Scientist: Which surface of the target does the binder cover?

Colleague: A stretch of strands and neighbouring helices, mixing hydrophobic and charged side chains, on a type II toxin-antitoxin system RelE/ParE family toxin from Spirosomataceae.

Scientist: The target sequence is MGGRKIIVRQSVADSIAGIAWFIESKGLVKTAEKFSDSVYDFLEKLGQPLREYNVCRDPDRALLGYKCVVFKKKYTIVFIESTDELLICEFIPSKLIYW

The starting design, a 74-residue minibinder, is NEDKEYFDATLEVYRAALEAYQSGKGSFEELESAAKILKEAAKKAGINLSYPIQGYSYYYDSPLRKKIKKILNQ

This is the structural model for those sequences.
Amino acid sequence: MGGRKIIVRQSVADSIAGIAWFIESKGLVKTAEKFSDSVYDFLEKLGQPLREYNVCRDPDRALLGYKCVVFKKKYTIVFIESTDELLICEFIPSKLIYW
Amino acid sequence: NEDKEYFDATLEVYRAALEAYQSGKGSFEELESAAKILKEAAKKAGINLSYPIQGYSYYYDSPLRKKIKKILNQ
């Protein structure tokens, strides 16, 4: 079987849409679409088999078993893995996570 | 301290539920329930804890991308 299913919290989908809408409000419609597409393309790749991910450095998220990856040096994606799926729990600016 | 011991116990329950979920032997609902209990235990113990798992909507890749593109193109 190929990659794992990507399940996204509503709050994450809202955050991605909110950022894209903000970009669009600046008149940058194609840039907003490219941003949204690039995020979801990245999320799909996270589900590929045999990928290894680090537990978040933030102590609270690490305690709870969350994994973290950085998207385009600006956002952090917080998720939990299982055998069949990735559960995407947060999409936030990296500067908001304790390092 | 009694509150800290309770927190530690609920953390162990959470970790078991997490391991079960990660291995496909447990449900997300059980993990979410354990996380809620852990959050309350942390609150009683005065431990700041990042928001645990809660409030999920299901999205498969294709439907979610279509939904997001629709919002952006409006």

Colleague: All structures and binding effects here come from prediction, not laboratory measurement. Each candidate is compared with the incumbent, the best design so far.

Scientist: What does Tyr58→Phe do in the binder's strand?

Colleague: Tyr58 grazes the target's Ile7. Predicted affinity is about the same, so the starting design stays. Phenylalanine rests against Ile7, and the hydroxyl seems dispensable.

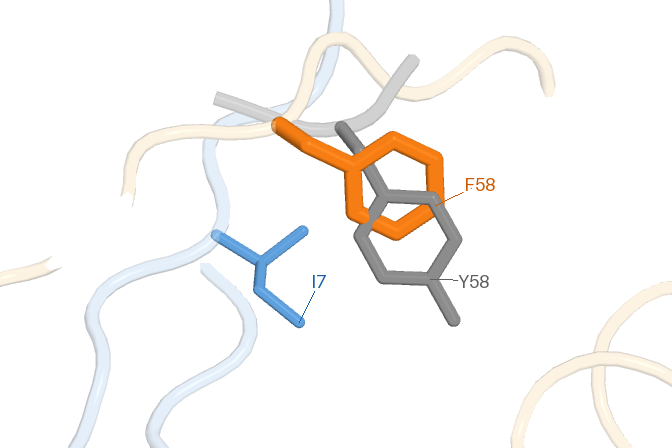
Tyr58→Phe beside Ile7, with the old side chain gray, the new one orange and target residues blue. The close-ups each come from a single predicted structure, whose polar contacts are dashed; the description keeps to bonds found in a majority of the models.

Scientist: And Gln22→Leu with Asp61→Met?

Colleague: Gln22, in the first helix, shares a backbone hydrogen bond with the target's Thr83, while loop residue Asp61 lies near the target's like-charged Glu44. The pair is predicted to diminish binding and is dropped. The candidate has no reliable placement, and neither mutation can be singled out.

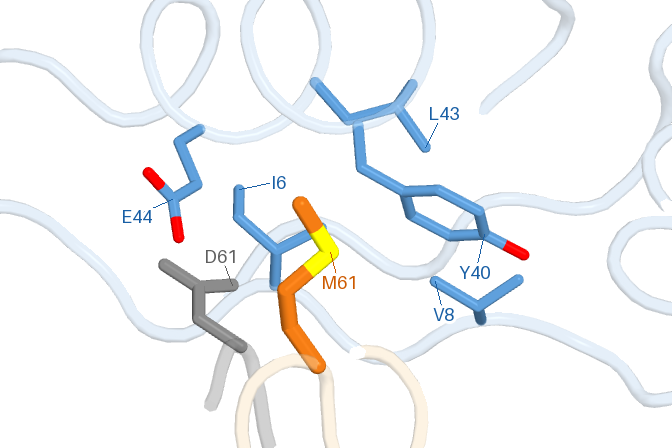
Asp61→Met near the target's Ile6, Tyr40 and Glu44.

Scientist: What about Phe28→Met with Lys69→Arg?

Colleague: Phe28, in the second helix, leans on the target's Leu87; Lys69, in the third, has no lasting partner. Predicted affinity hardly moves, and neither is kept. Met28 reaches the target's Ile7 and Leu87, Arg69 forms a salt bridge with its Glu33, and backbone hydrogen bonds appear along the binder's strand. Extra contacts need not improve a design.

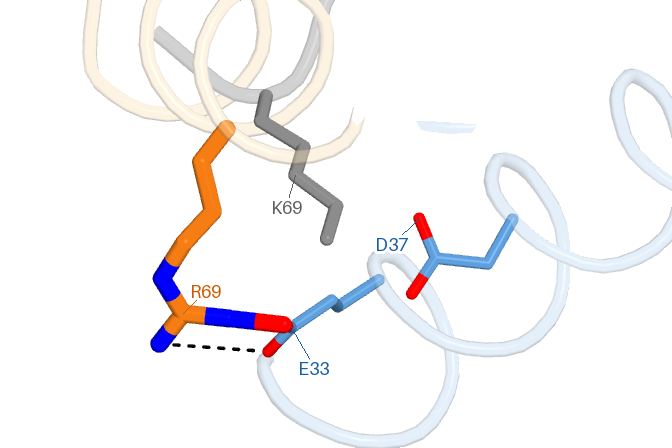
Lys69→Arg near the target's Glu33 and Asp37.

Scientist: How do Arg15→Trp and Asn48→Arg fare together?

Colleague: Arg15, in the first helix, skims the target's Leu63, and loop residue Asn48 skims its Asp60. Predicted binding is essentially unchanged, so the incumbent holds. Trp15 lies against Leu63 and hydrogen bonds to its backbone, while Arg48 pairs with Asp60. Burying polar groups may cost what these contacts gain.

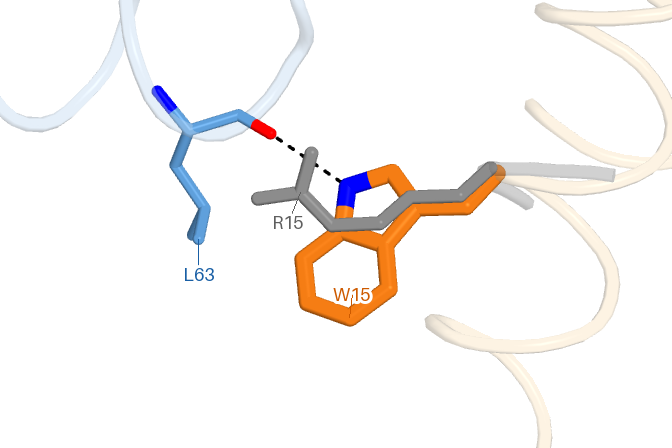
Arg15→Trp beside the target's Leu63.

Scientist: Ser23→Arg, at the end of the first helix?

Colleague: Ser23 just brushes the target's Thr83. The candidate is predicted to bind about as tightly and is set aside. Arginine only brushes Thr83 too, suggesting a peripheral position.

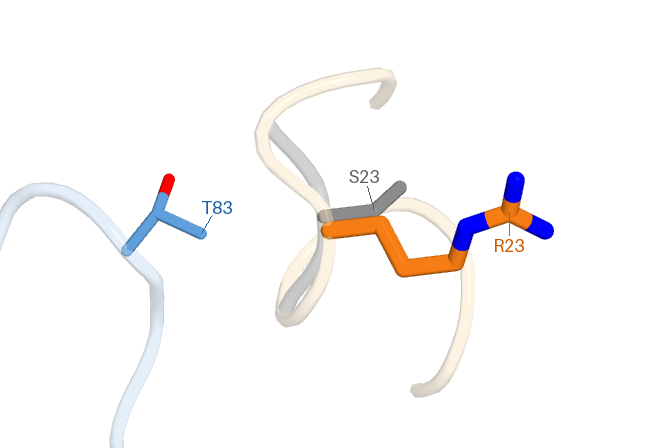
Ser23→Arg beside the target's Thr83.

Scientist: What happens with Tyr56→Leu?

Colleague: This loop tyrosine lies against the target's Arg9, Leu87 and Cys89. Predicted affinity is lower, and leucine is not adopted. No dependable pose emerges; perhaps leucine fits this loop poorly in the starting arrangement.

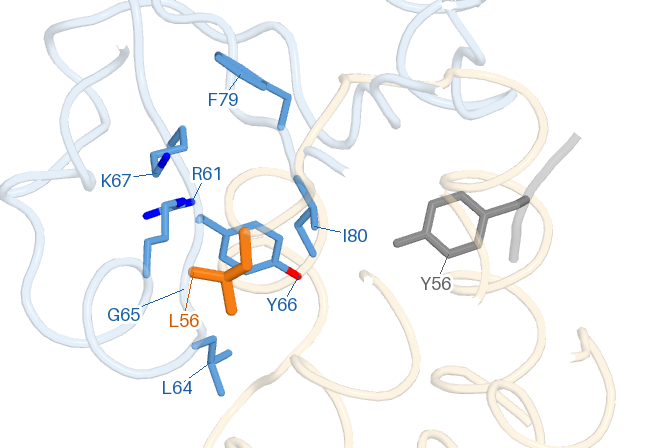
Tyr56→Leu laid onto the earlier design's pose, with target residues including Arg61, Leu64, Tyr66 and Ile80.

Scientist: And reversing a charge with Asp61→Arg?

Colleague: Asp61 sits near the target's negative Glu44. The reversal leaves predicted affinity level and is not retained. Its pose is uncertain, so no salt bridge can be claimed.

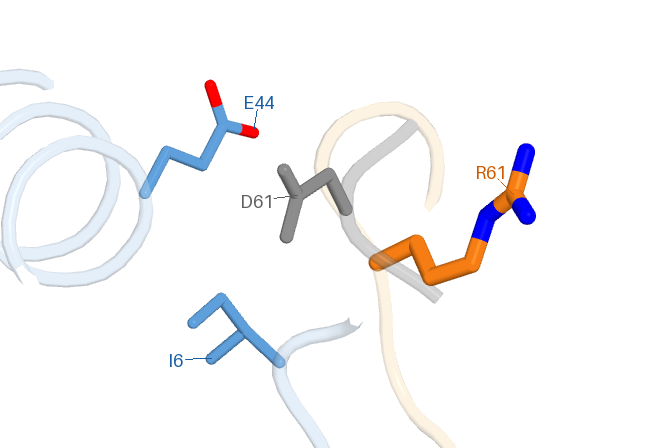
Asp61→Arg near the target's Ile6 and Glu44.

Scientist: Lys69→Gln, in the third helix?

Colleague: Lys69 makes no persistent target contact. The candidate is predicted to bind more weakly and is discarded. Its placement is unreliable. Positive charge might help near the target's acidic residues, which would fit the tolerated arginine, though that came with another mutation.

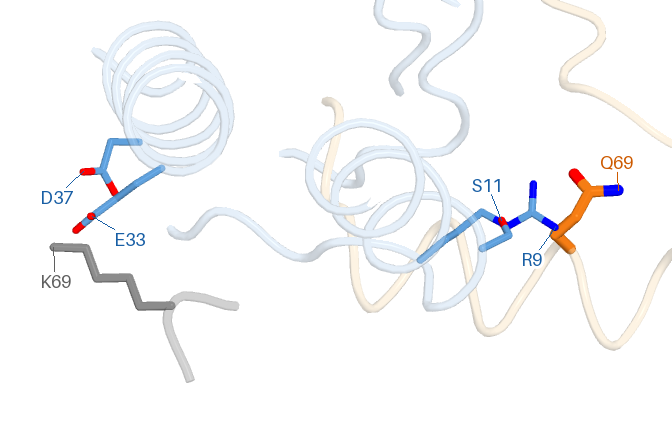
Lys69→Gln laid onto the earlier design's pose, near the target's Arg9, Glu33 and Asp37.

Scientist: What does Gly26→Ile do?

Colleague: Gly26, in the loop between the first two helices, has no regular target contact. The mutation is predicted to boost binding greatly, and this becomes the incumbent. Isoleucine has no steady partner either, but the binder's Leu18, Tyr21 and Phe28 gain contacts with the target's Gly65, Glu81 and Ile80 respectively, while its Ile53 leaves Ile80. Replacing flexible glycine may change how the helices sit.

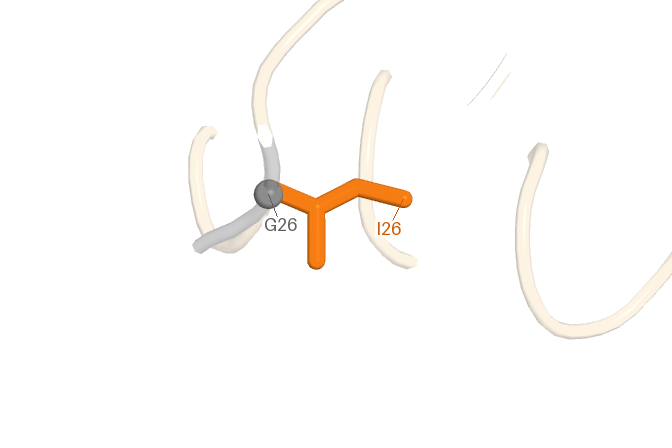
Gly26→Ile, with no target residue close enough to draw.

Scientist: On that background, Tyr56→Glu?

Colleague: Tyr56 now only grazes the target's Arg9. Predicted affinity is similar, so the incumbent stays. Glutamate also just grazes Arg9, while the binder's Tyr58 and Tyr59 pick up the target's Gln10 and Ile7. The ring at position 56 appears unnecessary in this arrangement.

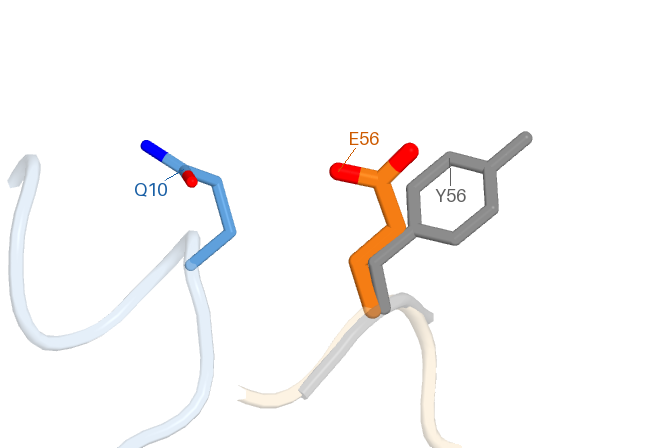
Tyr56→Glu near the target's Gln10.

Scientist: What about Tyr51→Phe?

Colleague: This loop tyrosine nestles among the target's Arg61, Leu64, Tyr66 and Glu90. Predicted affinity is much lower, and the mutation is rejected. No trustworthy pose results. A large ring among those charged residues may need its hydroxyl.

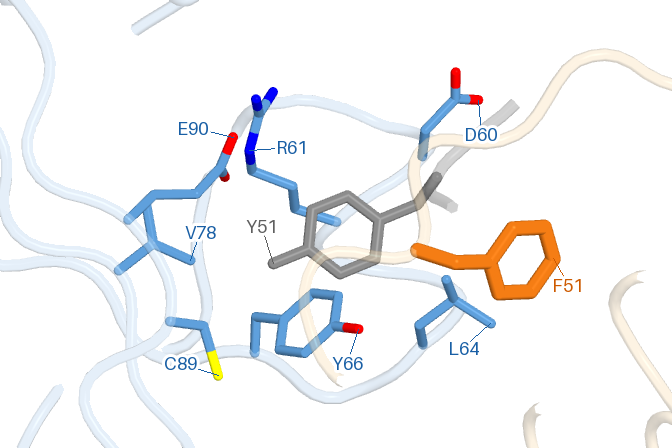
Tyr51→Phe among the target's Arg61, Leu64, Tyr66 and Glu90.

Scientist: And the same swap in the first helix, Tyr21→Phe?

Colleague: Tyr21 contacts the target's Ile80, Glu81, Ser82 and Glu85, hydrogen bonding to the last. The swap is predicted to diminish binding, so tyrosine stays. Phenylalanine keeps most of the packing and adds the target's Leu87 but loses Glu85, implicating that hydrogen bond.

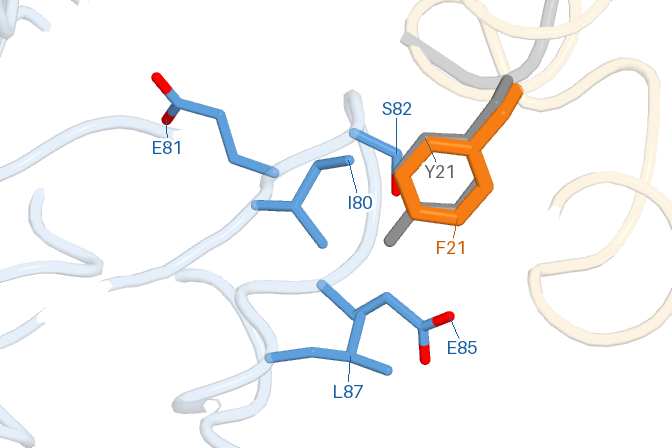
Tyr21→Phe beside the target's Ile80, Ser82, Glu85 and Leu87.

Scientist: Arg65→Gln, in the third helix?

Colleague: In the incumbent, Arg65 forms a salt bridge with the target's Asp41. This candidate is predicted to bind more weakly and goes no further. Glutamine merely skims the target's Val8, and the lost charge pair is a plausible cause.

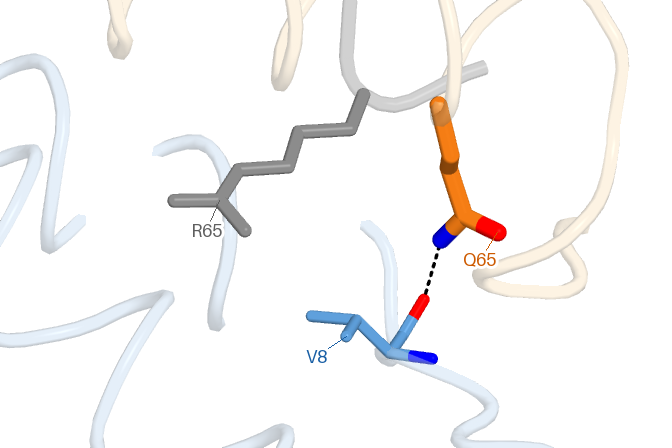
Arg65→Gln near the target's Val8, with the old binder laid onto the new pose.

Scientist: How does Leu31→Phe fare?

Colleague: Leu31, in the second helix, lightly touches the target's Ile80. Predicted affinity is far lower, so leucine remains. The candidate cannot be placed with confidence; the bulkier ring may crowd the binder's helices or the interface.

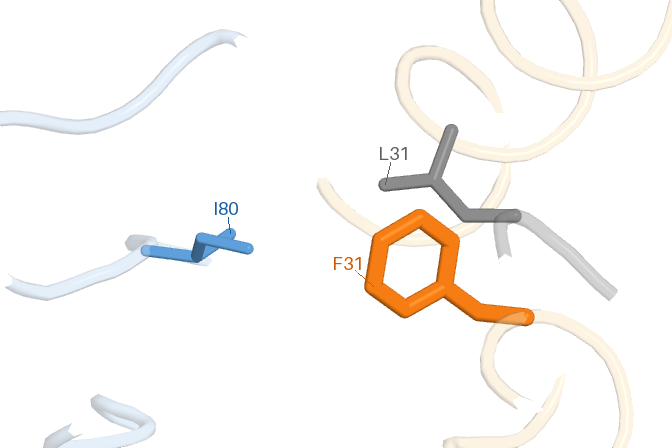
Leu31→Phe beside the target's Ile80.

Scientist: What about Ile53→Pro with Tyr56→Glu?

Colleague: In this loop, Ile53 now lacks a stable partner, and Tyr56 grazes the target's Arg9. Together they are predicted to boost binding, and both enter the incumbent. Neither new residue holds a steady contact, but the binder's Pro52 meets the target's Leu64. Glutamate alone made little difference, so proline, alone or with it, probably helps by shaping the loop.

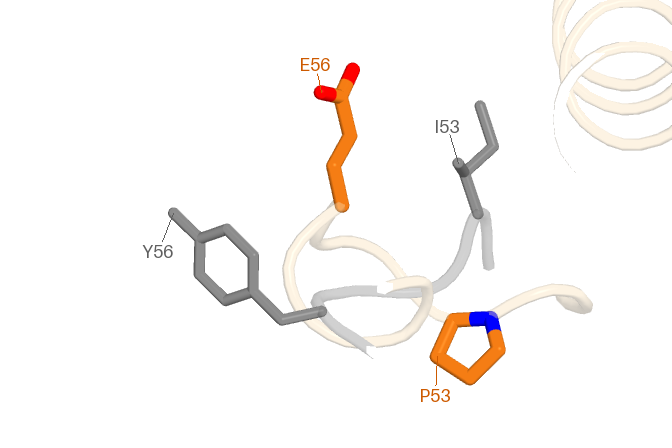
Ile53→Pro and Tyr56→Glu, with the old binder laid onto the new pose and no target residue close enough to draw.

Scientist: And Tyr51→Gly in that loop?

Colleague: Tyr51 touches the target's Asp60, Arg61, Leu64, Tyr66 and Glu90, hydrogen bonding to Glu90. Predicted affinity is higher with glycine, making this the incumbent. Gly51 only brushes Leu64, but the binder's Pro52 trades Leu64 for the target's Cys89 and Glu90, and Pro53 also reaches Glu90. Removing the ring may let the prolines settle in, whereas phenylalanine, tried in the earlier loop, kept the bulk without the hydroxyl.

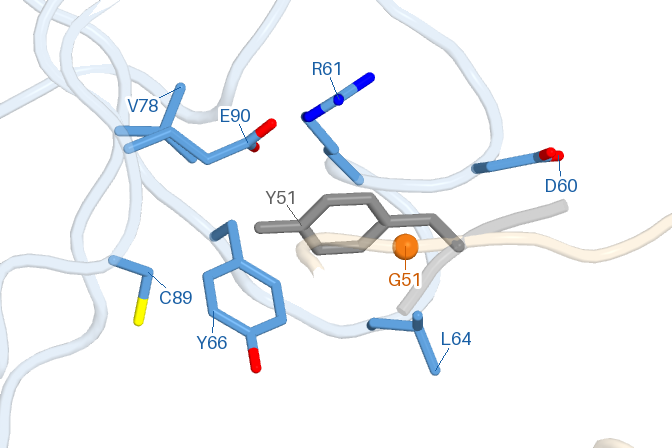
Tyr51→Gly among the target's Asp60, Arg61, Leu64, Tyr66 and Glu90.

Scientist: What do Leu18→Val and Glu56→Lys do together?

Colleague: Leu18, in the first helix, rests on the target's Gly65, and Glu56 now shares a backbone hydrogen bond with its Gln10. The candidate is predicted to bind much more weakly, so neither is kept. Lysine preserves the backbone bond, valine only skims the target's Leu64 and Gly65, and the binder's Phe28 loses Ile80. Shorter reach or positive charge near the target's Arg9 could be responsible; the pair does not separate them.

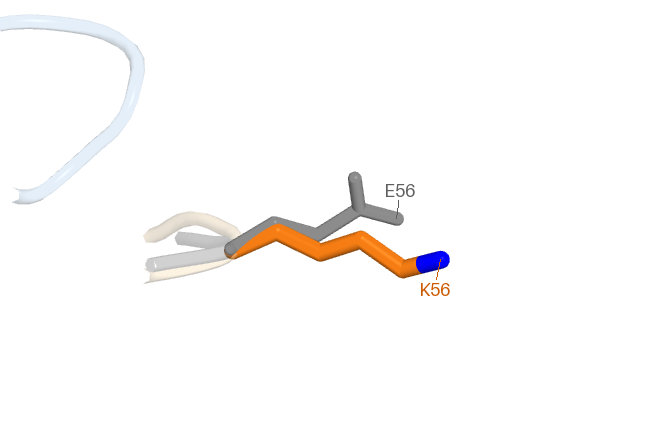
Glu56→Lys, with no target residue close enough to draw.

Scientist: Tyr14→Arg, in the first helix?

Colleague: Tyr14 lies against the target's Leu64 and hydrogen bonds to its backbone. Arginine is predicted to diminish binding and is passed over. It keeps both interactions, but the binder's Leu18, Tyr21 and Phe28 lose the contacts that arrived with Ile26. The ring may help hold the helices in that position.

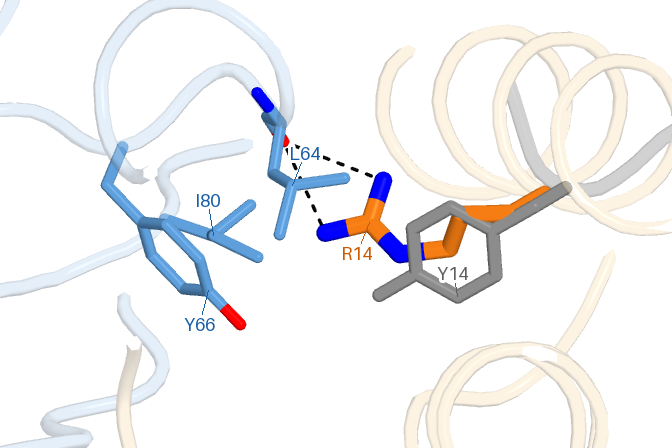
Tyr14→Arg near the target's Leu64, Tyr66 and Ile80, with the old binder laid onto the new pose.

Scientist: And Ala42→Gly?

Colleague: Ala42, in the second helix, has no consistent target contact. Predicted affinity is about equal, and the incumbent stands. Glycine finds no partner either, though the binder's Tyr58 shifts from the target's Gln10 to Val8. The methyl group seems to matter little.

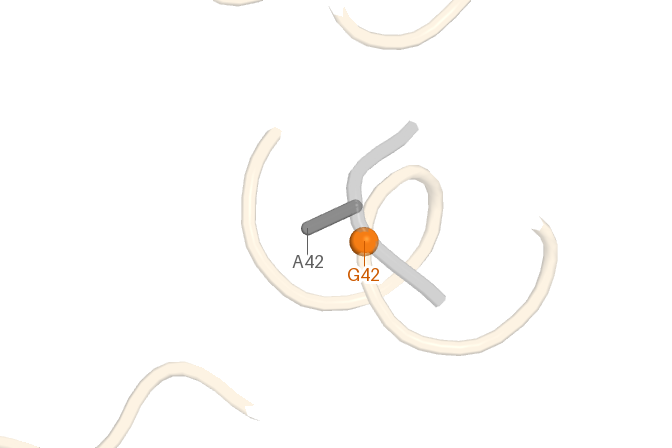
Ala42→Gly, with no target residue close enough to draw.

Scientist: Which design is best overall?

Colleague: The one carrying Gly26→Ile, Tyr51→Gly, Ile53→Pro and Tyr56→Glu. It is predicted to bind far more tightly than the start, with a confidently modelled interface. Its sequence is NEDKEYFDATLEVYRAALEAYQSGKISFEELESAAKILKEAAKKAGINLSGPPQGESYYYDSPLRKKIKKILNQ

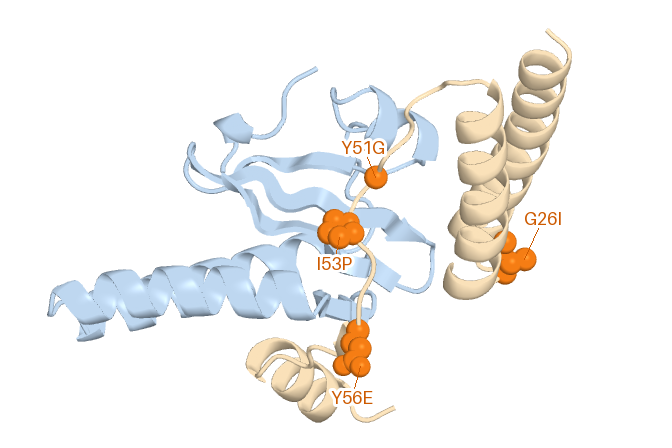
The final complex, with the target pale blue, the binder pale orange and side chains that differ from the start as orange spheres.

Scientist: So what does this target want from a binder?

Colleague: The predictions favor hydrophobic side chains from the binder's first two helices: Leu11 and Tyr14 against the target's Leu63 and Leu64, Leu18 at Gly65, and Phe28 on Ile80 and Leu87. The binder's Tyr21 adds both a ring and a hydroxyl for the target's Glu85.

In the binder's long loop, Leu49 and Ser50 meet the target's Asp60, and Gly51 followed by two prolines suits the patch around its Tyr66, Cys89 and Glu90. The binder's Glu56, Tyr58 and Tyr60 then pair through their backbones with the target's Gln10, Val8 and Ile6. Isoleucine is favored at binder position 26, apparently for shape rather than contact.

The predictions argue against phenylalanine at binder positions 21, 31 and 51, arginine at 14, leucine at 56, glutamine at 65 or 69, and the pairs Leu22 with Met61 and Val18 with Lys56, each in the background where it was tried. They favor well-seated helices and loops over simply adding charges at the rim.